Researcher: The target is the addiction module toxin RelE from Campylobacterales: MYKLDFFEEVESDLLALPQDVFEEANNYFKKYMEDPLKYSQKLFNKDDLNLEGYRKTYIANATYRIVIKVEDNITKIVEVVAVGKREDKEIYKEAYKRISINKSK

The starting nanobody, numbered sequentially along its chain, is: QVQLQESGGGLVQPGGSLTLSCAASGYNARIILNGWFRQAPGKENEGVAAISVRNGSTTYADSVKGRFTISRDNAKDTVYLRMNSLKPEDTAIYYCASLSISEARPTVNLYWGQGTQVTVSS

Modeller: All structures and binding effects discussed here are computed predictions, not measurements.

Researcher: Is the predicted effect of I32V+S102D+P106G on affinity enhancing, neutral or detrimental?

Modeller: Enhancing, and this mutant becomes the working design. In CDR1, I32 grazes the target's E11, while V32 grazes both F6 and E11. In CDR3, position 102 has no lasting contact either way, and G106 trades proline's packing on the target's M1 for light contact with M1 and M33. Glycine may let the loop settle differently, but no single substitution can take the credit.

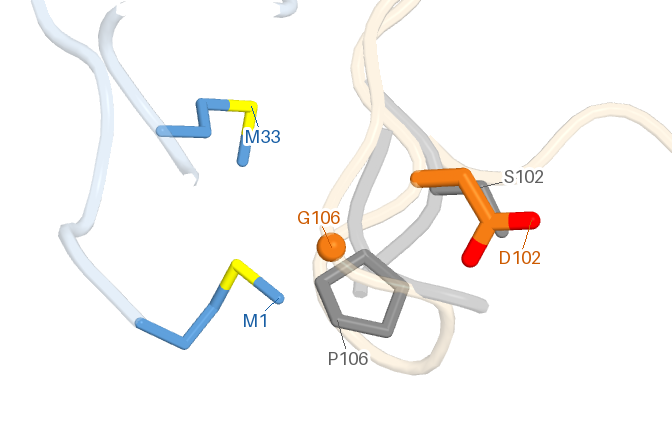
P106G and S102D with the target's M1 and M33, showing old side chains in gray, new ones in orange and target residues in blue. Throughout, dashed lines are the polar contacts of just the one model drawn; a bond that most other predictions lack is treated as absent in the text.

Researcher: Is L33H+L110F predicted to be the better binder?

Modeller: No, predicted far worse. CDR1's L33 rests on the target's E11, and CDR3's L110 lies against its helix at F22, E23 and N26. The mutant has no reliable pose, so its contacts are unknown. Either aromatic ring might fit poorly where a leucine sat.

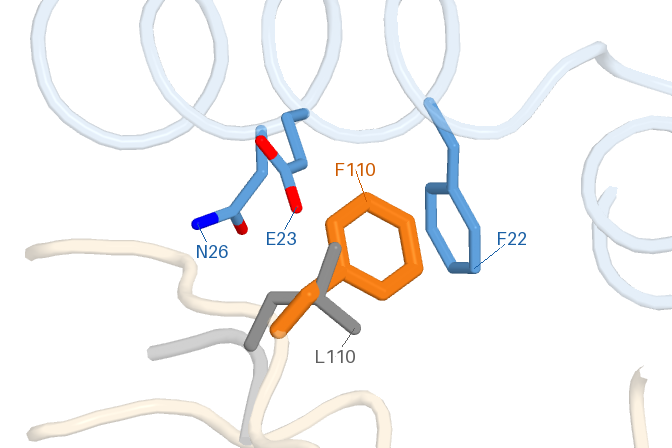
L110F laid onto the earlier design's pose, with the target's F22, E23 and N26.

Researcher: Is N55D+S57D+T107V a neutral change for predicted binding?

Modeller: No, it's detrimental, and the nanobody docks differently. In CDR2, N55 loses its hydrogen bond to the target's E8, and S57 its light contact with E8 and E11. CDR3's position 107 no longer brushes the target's K30 and M33. The new aspartates are plausibly repelled by those glutamates, though T107V may also contribute.

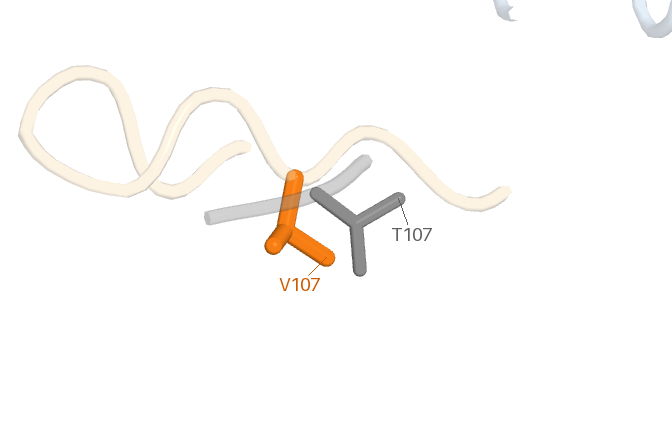
T107V with the old binder laid onto the new pose and no target residue close enough to draw.

Researcher: Is V108S expected to keep, gain or lose binding?

Modeller: Likely to lose binding. CDR3's V108 nestles among the target's L4, F29, K30 and M33. Serine keeps F29 and K30 and hydrogen-bonds to N26, but gives up L4 and M33. The binder's R54 also loses its salt bridge to the target's D5. New contacts elsewhere don't compensate, which suggests this largely oily patch prefers a nonpolar side chain.

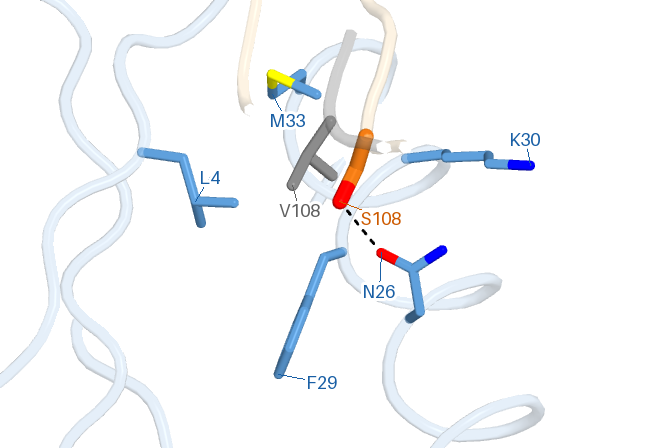
V108S with the target's L4, N26, F29, K30 and M33.

Researcher: How would you classify the modelled effect of S100A+V108S?

Modeller: Detrimental. CDR3's position 100 has no stable contact as serine or alanine, and S108 again swaps the target's L4 and M33 for hydrogen bonds to N26. Despite some gains elsewhere, the binder's L99, L110 and W112 lose packing on the target's F6, N26 and F22, respectively. The alanine does not rescue V108S.

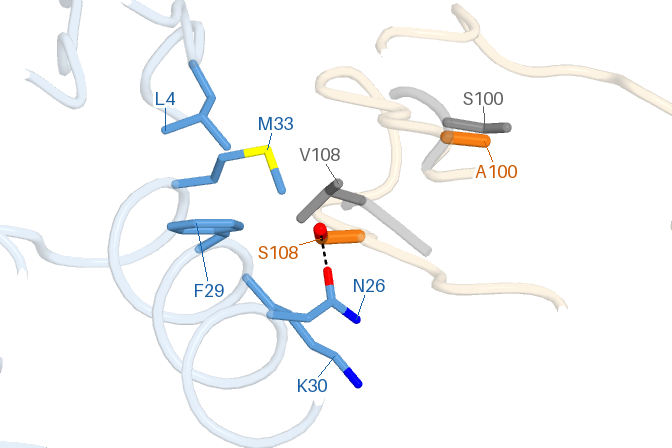
V108S and S100A with the target's L4, N26, F29, K30 and M33.

Researcher: Does I101V come out as the better binder?

Modeller: No, predicted comparable, so I101 stays. This CDR3 isoleucine contacts the target's L4, whereas the shorter valine contacts its M33. Meanwhile the binder's R30 hydrogen-bonds to the backbone of the target's L4, and its V32 settles on F6. One hydrophobic contact seems to stand in for another.

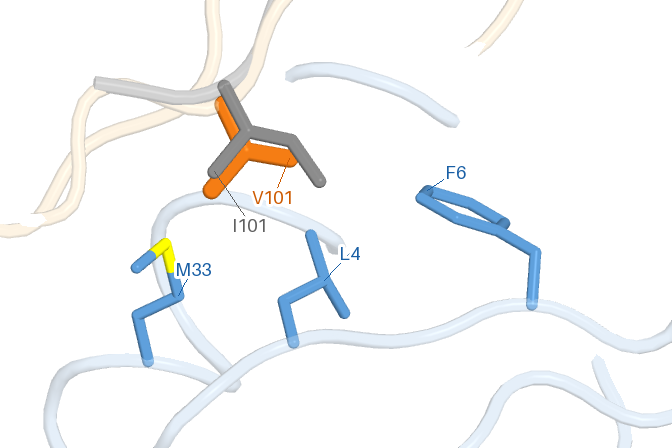
I101V with the target's L4, F6 and M33.

Researcher: Is V32K+N55D+E103A neutral in the predictions?

Modeller: No, it's strongly detrimental. K32 lies against the target's E11 and CDR3's A103 against its L4, but D55 puts a negative charge near E8, where asparagine made a hydrogen bond. The pose shifts, and although the binder's L33 and L99 gain contacts, its F37, N45 and A50 lose their interactions with the target's F22, Q19 and L15. Repulsion is a plausible cause, though N55D never appears alone.

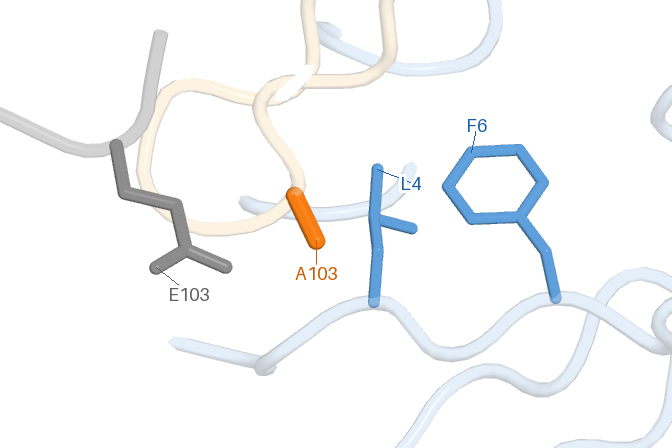
E103A with the target's L4 and F6, the old binder laid onto the new pose.

Researcher: Should we expect L99Y to keep, gain or lose binding?

Modeller: Likely to lose a great deal. CDR3's L99 sits against the target's F6, and with tyrosine no convincing pose emerges. Its rigid ring and polar hydroxyl may be hard to accommodate on this hydrophobic surface.

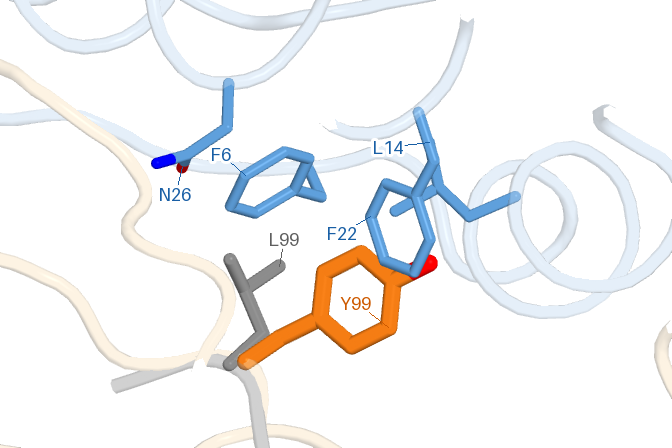
L99Y laid onto the earlier design's pose, with the target's F6, L14, F22 and N26.

Researcher: Is T59R predicted to be enhancing, neutral or detrimental?

Modeller: Neutral, so T59 stays. This CDR2 threonine leans on the target's S12 and L15. Arginine still lies against S12 and adds a hydrogen bond to it, but leaves L15. The gain and loss appear to cancel.

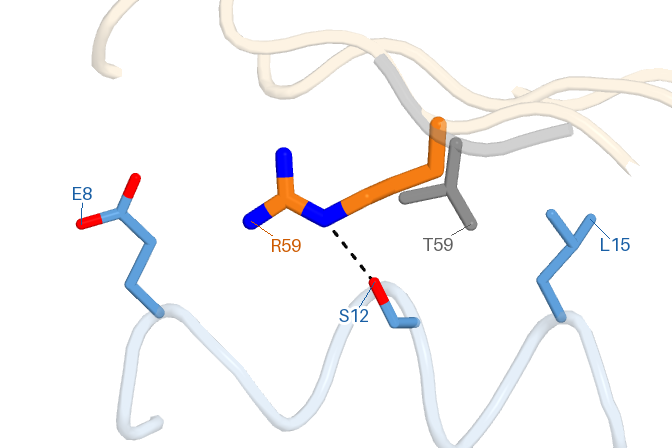
T59R with the target's E8, S12 and L15.

Researcher: Is V32I+E103D predicted to bind better?

Modeller: No, predicted comparable, and the working design stands. Restoring isoleucine firms up position 32's light contact with the target's F6, while position 103 only grazes its K3 with either acid. Both substitutions preserve the chemistry, which may explain the tolerance.

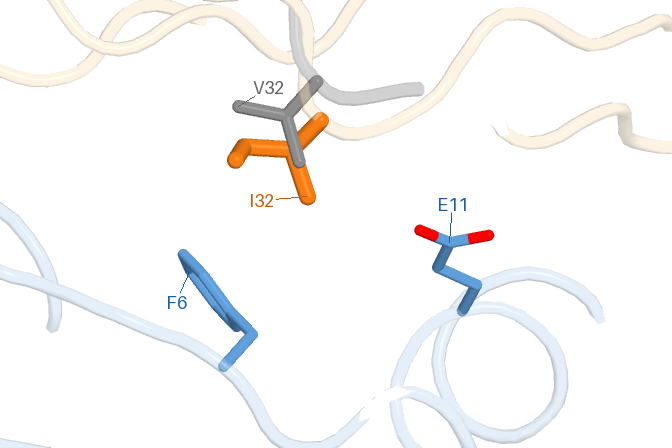
V32I with the target's F6 and E11.

Researcher: Is T59S+G106N neutral as far as modelled binding goes?

Modeller: Yes, neutral, and neither is kept. Like arginine, S59 hydrogen-bonds to the target's S12 and lets go of L15. N106 presses on the target's M1 and M33, which glycine only skims, and hydrogen-bonds to that M33's backbone. Added contacts need not improve a prediction.

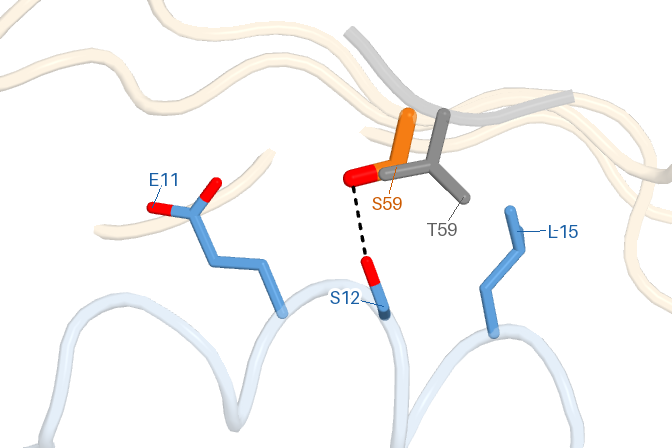
T59S with the target's E11, S12 and L15.

Researcher: Is N109V likely to keep, gain or lose binding?

Modeller: It is predicted to lose binding. CDR3's N109 lightly touches the target's N26 and K30, and valine retains only N26. The binder's V32 gains packing on the target's F6, but its A50 and W112 lose theirs on L15 and F22. A polar amide may suit these polar neighbours better, though the local contacts hardly explain the wider losses.

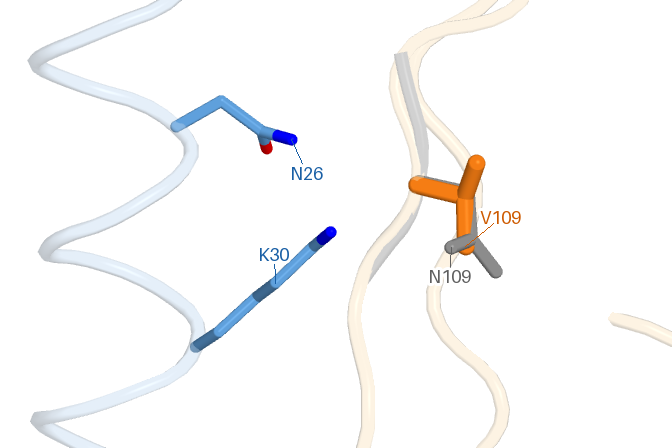
N109V with the target's N26 and K30.

Researcher: How do the predictions classify V32A+L99W?

Modeller: Detrimental. A32 no longer reaches the target's F6. W99 goes well beyond leucine, lying against the target's F6, L14, F22 and F29 and hydrogen-bonding to N26. Yet the binder's R54 loses its salt bridge, and its I101 and V108 lose the target's L4 and M33, respectively. The big ring may displace its neighbours, consistent with tyrosine's result, although V32A could share the blame.

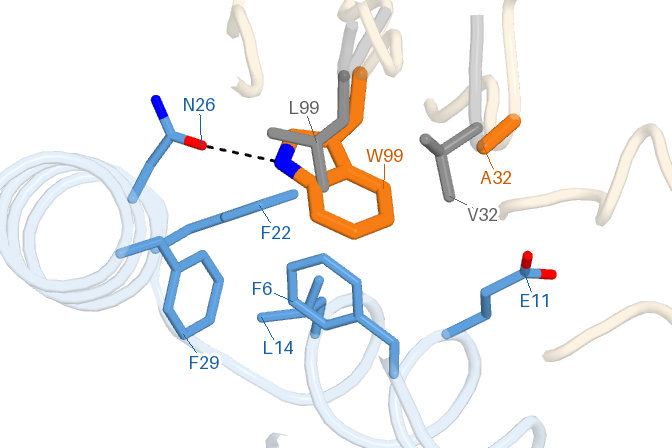
L99W and V32A with the target's F6, E11, L14, F22, N26 and F29.

Researcher: Is L33M+R54P predicted to be the better binder?

Modeller: Yes, predicted better, and it becomes the working design. The binder's M33 keeps leucine's contact with the target's E11 and also reaches L14, while its V32 packs against F6. In CDR2, P54 gives up the salt bridge to the target's D5 and has no persistent contact. Flexible methionine may fill the space better, or proline may steady the loop; their effects cannot be separated.

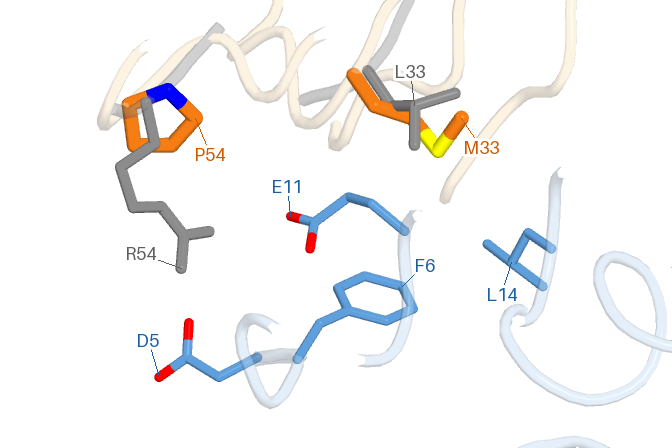
L33M and R54P with the target's D5, F6, E11 and L14.

Researcher: Is T107I+L110V a neutral change in the predictions?

Modeller: No, it's severely detrimental, leaving no trustworthy pose. T107 only brushes the target's K30 and M33, whereas L110 spans its F22, E23 and N26, so the shorter valine is the likelier cause. With the phenylalanine mutant, this suggests leucine's shape matters at 110, though both mutants carry another substitution.

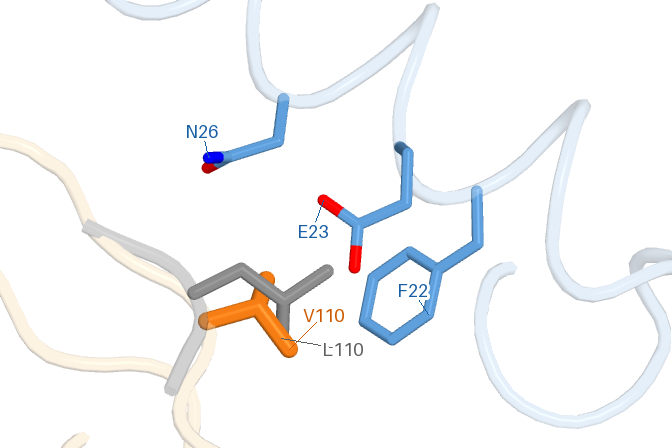
L110V with the target's F22, E23 and N26.

Researcher: Is M33N+G106Y+V108E expected to keep, gain or lose binding?

Modeller: Likely to lose heavily, with no dependable pose. Asparagine replaces the nonpolar chain that reaches the target's L14, tyrosine adds bulk where glycine skims its M1 and M33, and glutamate brings charge to the patch around its L4 and F29. That last change would fit the serine result at 108, but any of them could contribute.

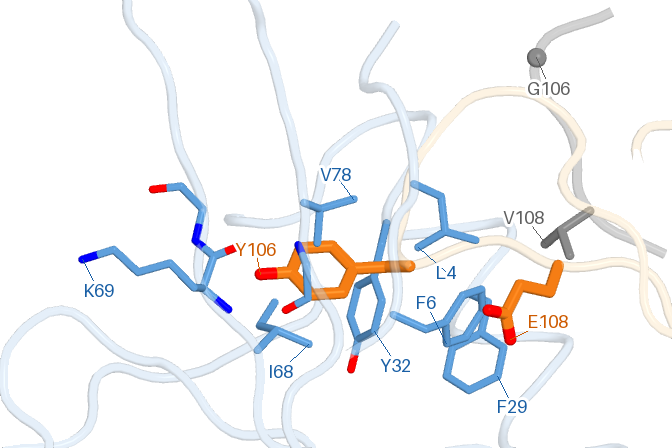
V108E and G106Y laid onto the earlier design's pose, with target residues including L4, F6, F29 and Y32.

Researcher: Is the predicted effect of V53G enhancing, neutral or detrimental?

Modeller: Enhancing, so it is carried forward. CDR2's V53 has no regular contact, and glycine only grazes the target's E11. The gains lie in CDR3, where V108's backbone and N109 now hydrogen-bond to the target's K30. Flexibility beside P54 may let the nanobody seat better, but the local contacts don't establish that.

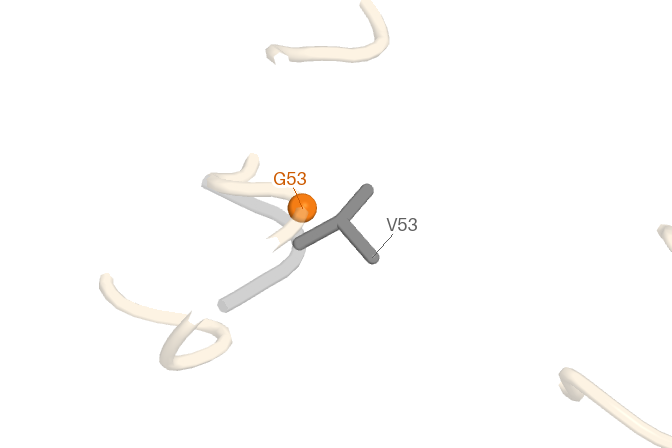
V53G, with no target residue close enough to draw.

Researcher: Which design is best overall?

Modeller: That last mutant, which carries I32V+L33M+V53G+R54P+S102D+P106G. It has a confidently modelled interface and is predicted to bind far better than the start: QVQLQESGGGLVQPGGSLTLSCAASGYNARIVMNGWFRQAPGKENEGVAAISGPNGSTTYADSVKGRFTISRDNAKDTVYLRMNSLKPEDTAIYYCASLSIDEARGTVNLYWGQGTQVTVSS

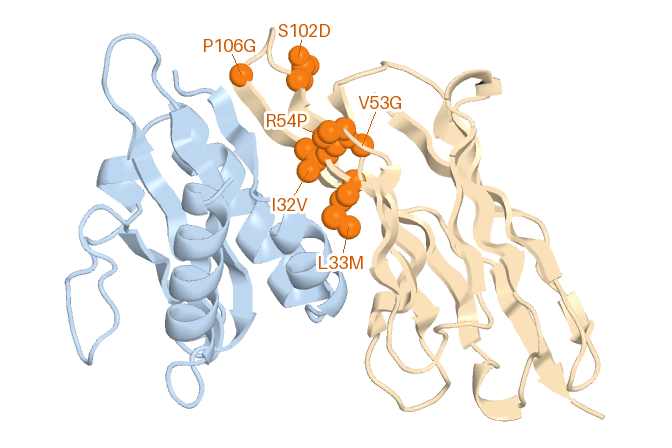
The whole final complex, with the target pale blue, the binder pale orange and side chains that differ from the start as orange spheres.

Researcher: What does this target want from a binder?

Modeller: The predictions favor well-fitted hydrophobic side chains across its helices and neighbouring strand. In CDR3, that means V108 against the target's L4, F29, K30 and M33, L110 against F22, E23 and N26, and isoleucine or valine at 101. In CDR1, they favor valine or isoleucine at 32 against the target's F6, and methionine at 33 against E11 and L14. The binder's F37, A50 and W112 cover the target's L15, Q19 and F22.

Polar contacts complete the modelled interface: the binder's R30 pairs with the target's D5, S52 with E11, N109 with K30 and W112 with E23. The predictions also favor glycine at binder position 53, while 59 tolerates quite different polar side chains.

They argue against large aromatics at 99, polar residues at 108 and valine at 109. More tentatively, because the evidence comes from combined substitutions, they disfavor replacing L110, putting polar residues at binder position 33, and placing acidic side chains near the target's E8 and E11.